# Minibinder design against an S-adenosyl methyltransferase

The target was an S-adenosyl methyltransferase from Micromonosporaceae.

Target sequence: MLDILGNVADSDQPGPAQIVDRFSSAIPSGSYLVLNDSVVTPETVDAVQTARRGGADYHLRTPEQLAGFLDGLETVEPGVVPTPLWRPEPGSRPAALNVYCGVARRP

Starting binder sequence: PPRRVALIVRYSDGTEVVVLGRSLAEARRILIRLFPDVRDDGEVVAVKDLDGNDLPIPDRRFN

The predicted pose of the binder on its target:
Amino acid sequence: MLDILGNVADSDQPGPAQIVDRFSSAIPSGSYLVLNDSVVTPETVDAVQTARRGGADYHLRTPEQLAGFLDGLETVEPGVVPTPLWRPEPGSRPAALNVYCGVARRP
Amino acid sequence: PPRRVALIVRYSDGTEVVVLGRSLAEARRILIRLFPDVRDDGEVVAVKDLDGNDLPIPDRRFN
């Protein structure tokens, strides 16, 4: 399953960082931005290669690259982590997945 | 369903959240953990494509 910013190449205009900046600037100070996307793993690489044979293209990124899209904002703890591990419900045992999310606050 | 949209959710205290993701249910789980005192009073006030153009807004609340 592919997410939103992976449909945007780093060389596009606007690129993924500019898209995040554009949307975060359009909301009031103290407001938030949520992103999530698949990260590069052997499993997601295989999925993208299969989709590419069907004519689709997708730009997988590392967790560090996704965190970099939030550099102009205040990243909310715990940062960019697998989506089920972002502040999990107490007592749960969530599994790490290949989809990560981050939340950032517009100062 | 469209895959390339940003949702703007506004809460009663004036806070807004831009959601750049594929699932509103997943985003809602995150928002509940981020705002433990603000439950489900958020409303979608805008839907935009990634170029920032407005798209039609659903007429029901964000649940």

All structures and binding changes described here were computed, not measured.

## The binder's helix and second strand

The first variant made the change Leu34→Ile in the binder's helix, where leucine lay against target Tyr32, Trp86 and Val103. Predicted affinity increased, and this variant became the template, the design on which further changes were made. Isoleucine stayed on target Trp86 and traded the other contacts for target Val34, while binder Arg22 gained packing and a hydrogen bond with target Leu2. Isoleucine is about as hydrophobic as leucine but branches closer to the backbone, a shape that may have suited this nonpolar patch better.

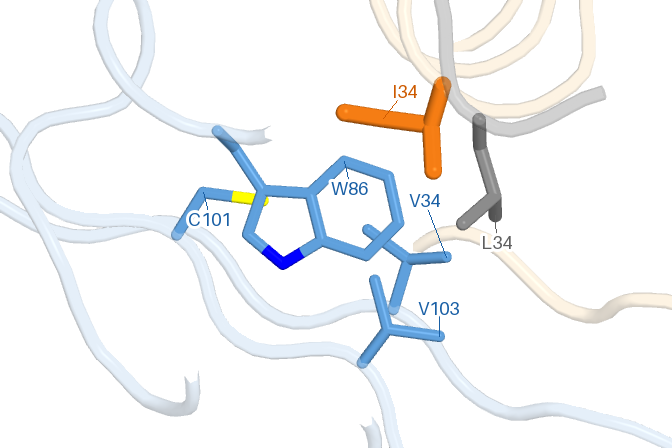
Leu34→Ile near target Val34, Trp86, Cys101 and Val103 (blue), with the old side chain in gray, the new one in orange and the old binder laid onto the new pose. Dashes in these pictures mark polar contacts in a single prediction; the text follows the consensus of the predictions, so the two can differ.

Glu16→Asn altered the binder's second strand, where glutamate rested on target Ile27 and Pro28 and its backbone hydrogen-bonded to target Ser31 and Tyr32. The variant ranked worse than the template. Asparagine kept all of these contacts, so they did not explain the result. Farther away, binder Arg22 lost its hydrogen bond to target Leu2 and came against target Asn36.

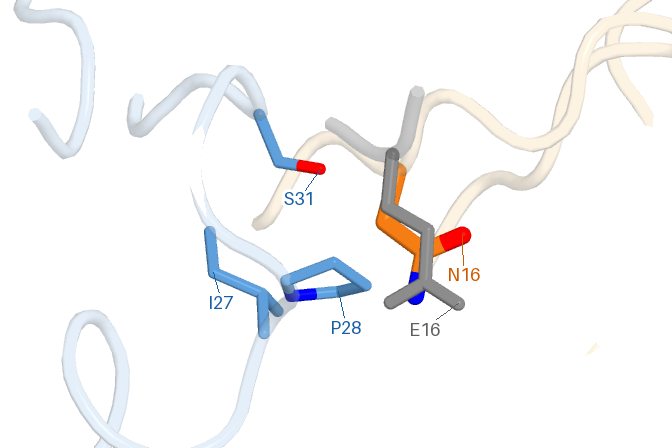
Glu16→Asn beside target Ile27, Pro28 and Ser31.

On the same strand, Val18→Phe replaced a valine that sat among target Phe23, Ile27 and Leu33 and paired its backbone with target Tyr32 and Val34. The modelled interaction got weaker, and valine was retained. Phenylalanine had the same partners, but binder Leu20 lost contact with target Phe23. The ring may have disturbed its neighbor's packing without reaching anything new in return.

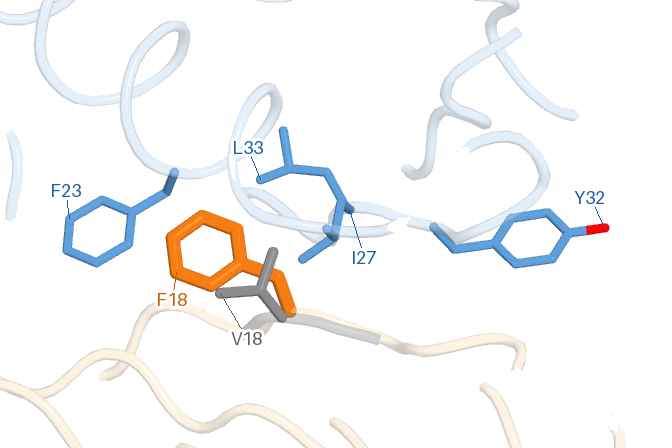
Val18→Phe with target Phe23, Ile27, Tyr32 and Leu33.

## The binder's loops, first strand and helix edge

Binder Arg22, in a loop, touched target Leu2 and Asp3 and hydrogen-bonded to the Leu2 backbone. With Arg22→Trp, predicted affinity stayed about the same, and the template was kept. Tryptophan preserved the hydrogen bond and lay against target Met1. Binder Thr15 also met target Ser31, and binder Arg29 bonded to the backbone of target Arg87. A positive charge at position 22 seemed unnecessary, although the new contacts could have offset its loss.

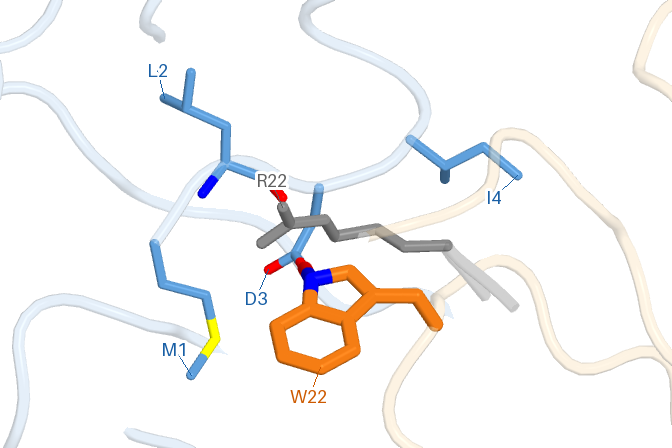
Arg22→Trp next to target Met1, Leu2, Asp3 and Ile4.

Ala6→Pro changed a residue in the binder's first strand whose methyl group touched target Phe23. This variant ranked far worse and was dropped. The calculation could not place the binder on the target with confidence, so no new contacts could be read. Proline lacks a backbone amide hydrogen and restricts backbone angles, so it may have distorted the strand and the sheet around it.

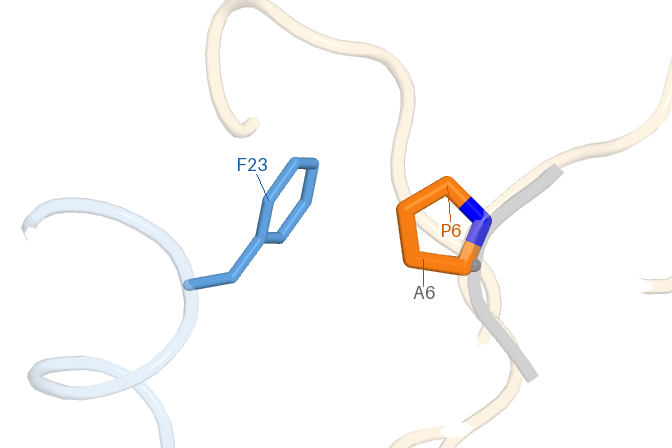
Ala6→Pro and target Phe23.

The next variant carried Leu50→Phe, at a binder loop residue that contacted target Ile4 and Ile19 and hydrogen-bonded through its backbone to target Arg22. It ranked about level with the template and was not carried forward. Phenylalanine reproduced the leucine's contacts, suggesting that the site had room for a larger hydrophobic group but offered it nothing extra.

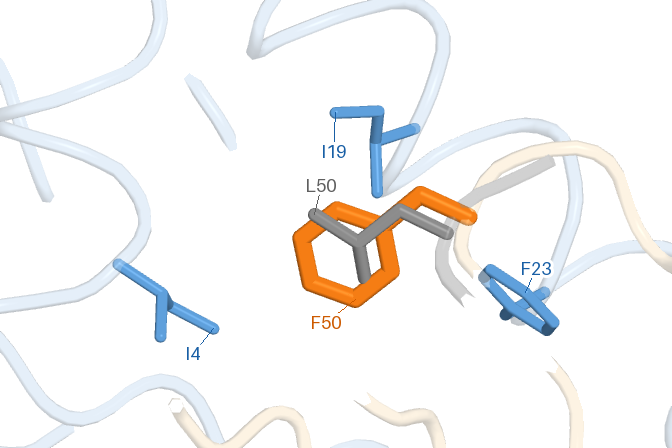
Leu50→Phe among target Ile4, Ile19 and Phe23.

In the binder's first strand, Val5→Trp replaced a valine that only grazed target Ile4. The calculation had no clear preference, so valine stayed. Tryptophan also made only marginal contact with that residue, and its added bulk probably lay outside the interface.

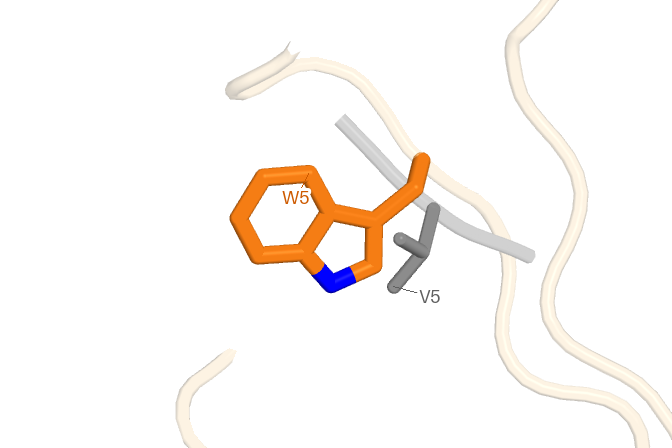
Val5→Trp, with no target residue near enough to be drawn.

Arg33→Glu reversed a charge on the binder's helix, where arginine hydrogen-bonded to the backbone of target Pro84, Trp86 and Arg87. Predicted affinity held roughly steady, and the template remained in place. Glutamate lost those bonds and merely brushed target Thr83 and Pro84, while binder Arg4 gained a hydrogen bond to the backbone of target Ile4. The lost bonds may have been worth little, as is common for surface polar contacts that compete with water.

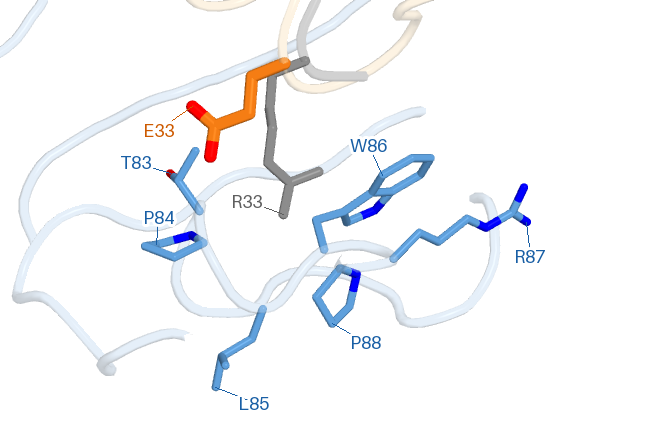
Arg33→Glu alongside the target stretch from Thr83 to Pro88.

Binder Arg4, a loop residue that leaned on target Ile4, was the site of Arg4→Trp. The modelled interaction was about as strong as before, and the change was not adopted. Tryptophan scarcely reached target Ile4, so its ring apparently found no surface to bury itself against.

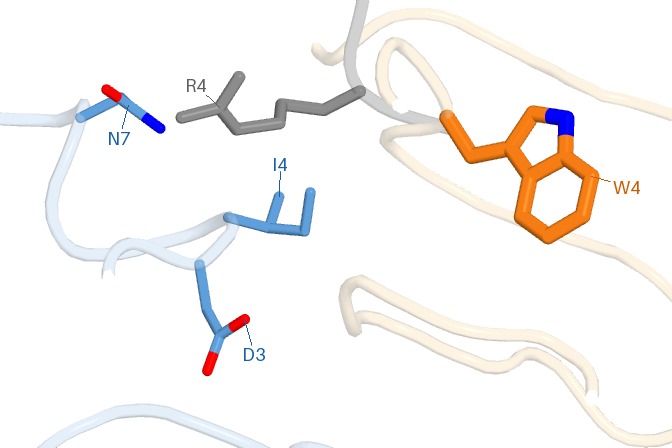
Arg4→Trp near target Asp3, Ile4 and Asn7.

Phe35→Val shortened the loop residue just after the binder's helix, whose ring lay on target Tyr32 and Val103. The ranking hardly moved, and phenylalanine was kept. Valine made no consistent contact with the target, and the binder shifted. Binder Val17 left target Tyr32, and binder Arg22 left target Leu2. Meanwhile, binder Leu20 reached target Leu35, and binder Arg4 formed a salt bridge with target Asp37, though close to the like charge of target Arg61. Gains and losses may have cancelled, so the result did not show that the ring contributed nothing.

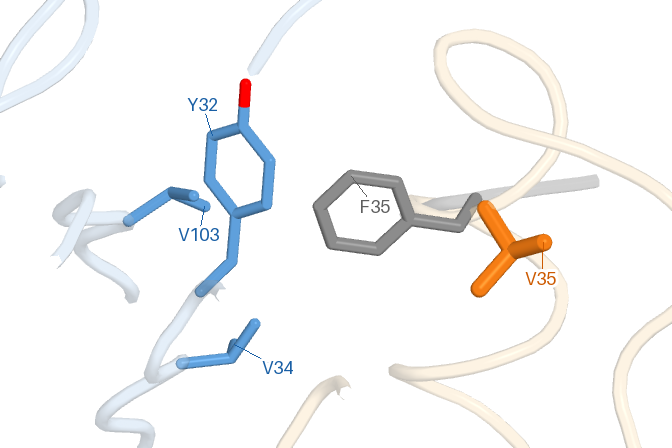
Phe35→Val with target Tyr32, Val34 and Val103.

## Around target Phe23 and Val34

Val18→Trp returned to the binder strand position that touched target Phe23, Ile27 and Leu33. Predicted affinity was essentially unchanged, and the template kept valine. Tryptophan maintained the backbone pairing and the contacts with target Phe23 and Ile27, but reached Ala26 instead of Leu33. Binder Leu20 gained target Leu35, while binder Glu16 lost target Ile27 and binder Lys48 lost target Phe23. Since the smaller phenylalanine had been disfavored, size alone could not account for this position. Tryptophan perhaps found an orientation that spared the packing of binder Leu20.

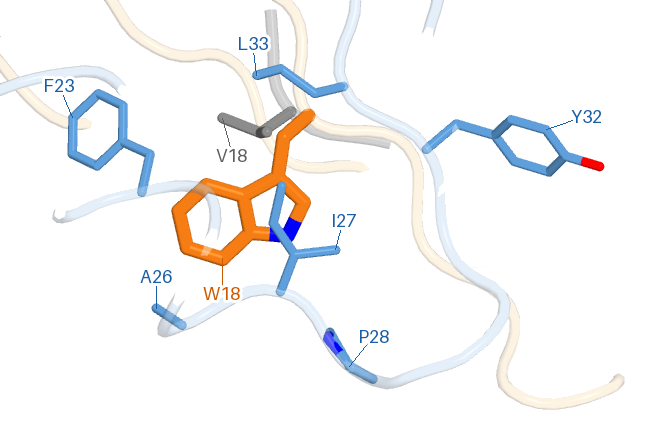
Val18→Trp amid target Phe23, Ala26, Ile27, Pro28, Tyr32 and Leu33.

In the binder's helix, Ile30→Met replaced an isoleucine that rested against target Asn36. The calculation disfavored the change, and it was set aside. Methionine contacted target Val34 and Cys101 instead, and binder Arg4 gained a hydrogen bond to target Asn7. These apparently suitable contacts did not explain the decline. One possibility was that the flexible methionine cost more to hold in place than the compact, branched isoleucine.

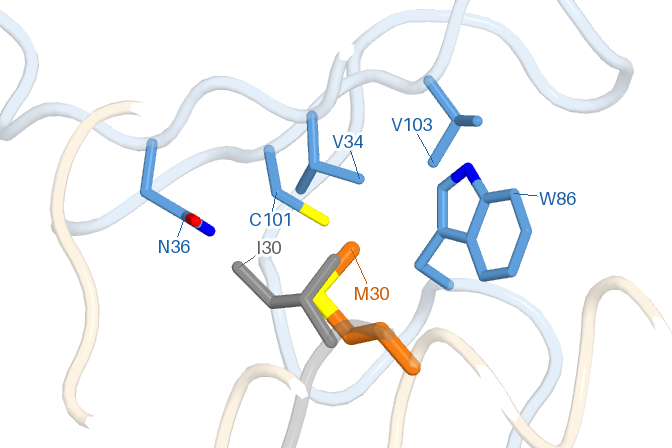
Ile30→Met near target Val34, Asn36, Trp86, Cys101 and Val103, with the old binder laid onto the new pose.

Ala6→Lys put a long, charged side chain where the binder's alanine met target Phe23. Predicted affinity fell, so alanine remained. Lysine still touched target Phe23, but binder Val18 and Lys48 both lost contact with that ring, and binder Arg22 lost its hydrogen bond to target Leu2. Lysine probably crowded a largely nonpolar cluster. Together with the proline result, this suggested that position 6 needed a small residue compatible with a strand.

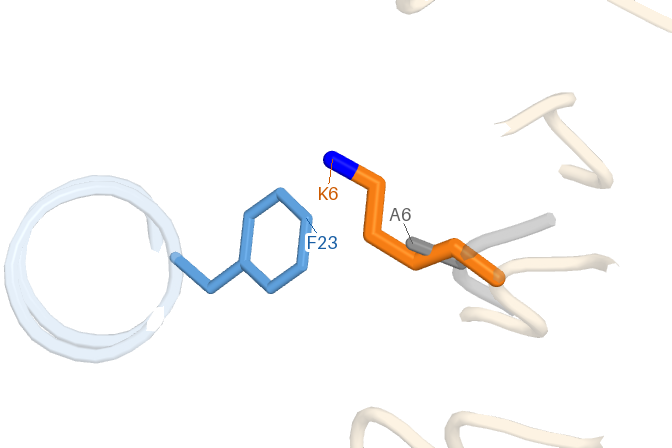
Ala6→Lys beside target Phe23.

Leu20→Gln introduced a polar group into the binder's second strand, where leucine touched target Ile4 and Phe23 and shared a backbone hydrogen bond with target Val34. The variant ranked about the same as the template and did not replace it. Glutamine retained only the Ile4 contact. Binder Arg22 also came away from target Leu2, and binder Leu50 from target Ile19. The contacts gave no clear reason why these losses were tolerated.

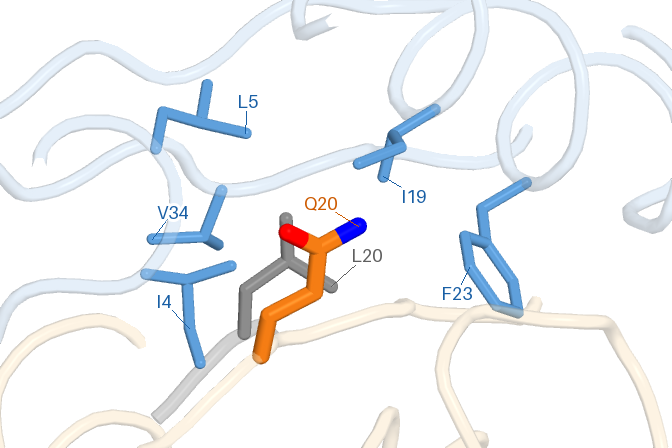
Leu20→Gln with target Ile4, Leu5, Ile19, Phe23 and Val34.

## Between the target's N-terminus and Asn36

Arg22→Tyr revisited the binder loop arginine that lay against target Leu2 and Asp3 and bonded to the Leu2 backbone. The modelled interaction got neither clearly stronger nor clearly weaker, and arginine was retained. Tyrosine contacted target Asn36 and Thr83 instead, forming a hydrogen bond with the latter. As with tryptophan, the loop seemed able to exchange one set of partners for another of similar value.

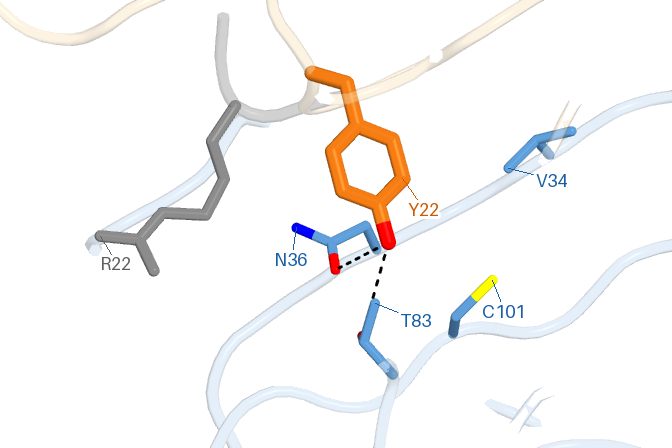
Arg22→Tyr near target Val34, Asn36, Thr83 and Cys101, with the old binder laid onto the new pose.

Gly21→Ala added a methyl group to the binder's second strand, at a glycine that made only glancing contact with target Ile4. Predicted affinity rose, and the variant became the template. Alanine itself only skimmed target Asn36, but its neighbors rearranged. Binder Leu20 gained contacts with target Val20 and Leu35, and binder Arg22 left target Leu2 to hydrogen-bond with target Ser38. The benefit was probably indirect: alanine allows less backbone freedom than glycine and may have steadied the strand against the target.

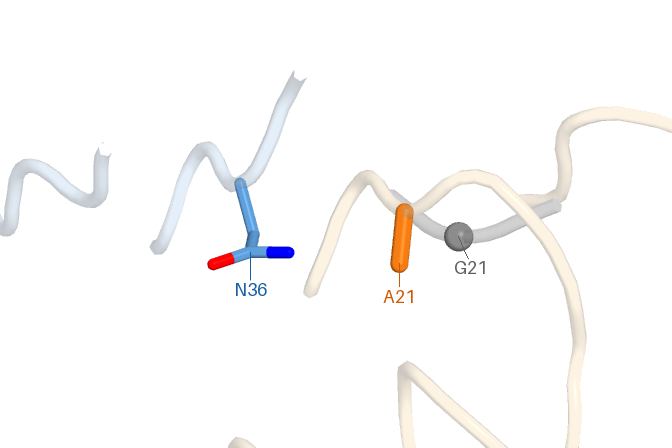
Gly21→Ala next to target Asn36.

## The complete interface

The best design overall combined Leu34→Ile and Gly21→Ala. It ranked far better than the starting binder, and its interface was predicted with confidence.

Final binder sequence: PPRRVALIVRYSDGTEVVVLARSLAEARRILIRIFPDVRDDGEVVAVKDLDGNDLPIPDRRFN

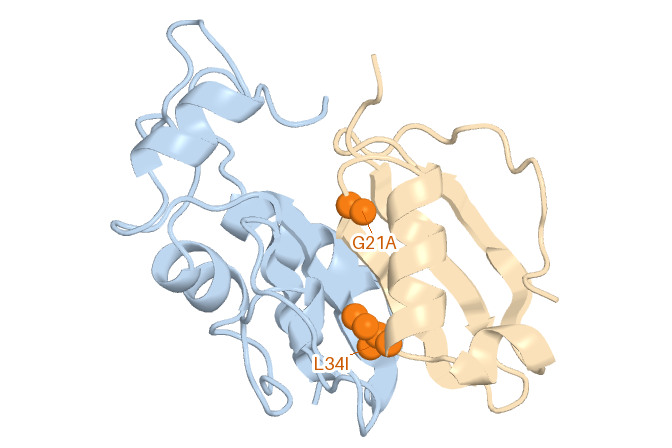
The whole final complex, with the target in pale blue, the binder in pale orange and the side chains changed by Leu34→Ile and Gly21→Ala as orange spheres.

## What the target wanted from a binder

The predictions favored a binder that laid a strand alongside the target's own. In the final model, binder Glu16, Val18 and Leu20 formed backbone hydrogen bonds along target Tyr32, Val34 and Asn36. Glutamate was preferred to asparagine at binder position 16, and alanine to glycine at 21, possibly because it stiffened the strand.

Hydrophobic packing flanked this pairing. On one side, binder Ala6, Val18, Leu20 and Lys48 gathered around target Phe23. A small side chain was favored at position 6, and neither aromatic replacement improved on valine at 18, while position 20 tolerated glutamine. On the other side, binder Ile34 and Phe35 covered target Tyr32, Val34, Trp86 and Val103, with binder Ile30 against target Asn36. Isoleucine was preferred at both helix positions, over methionine at 30 and leucine at 34.

The changes tried at binder positions 4, 5, 22, 33, 35 and 50 made little predicted difference, and no added aromatic ring raised predicted affinity. The predictions argued most strongly against proline at position 6, and also against lysine there, asparagine at 16, phenylalanine at 18 and methionine at 30. They favored small nonpolar adjustments that preserved the strand pairing and the packing around target Phe23.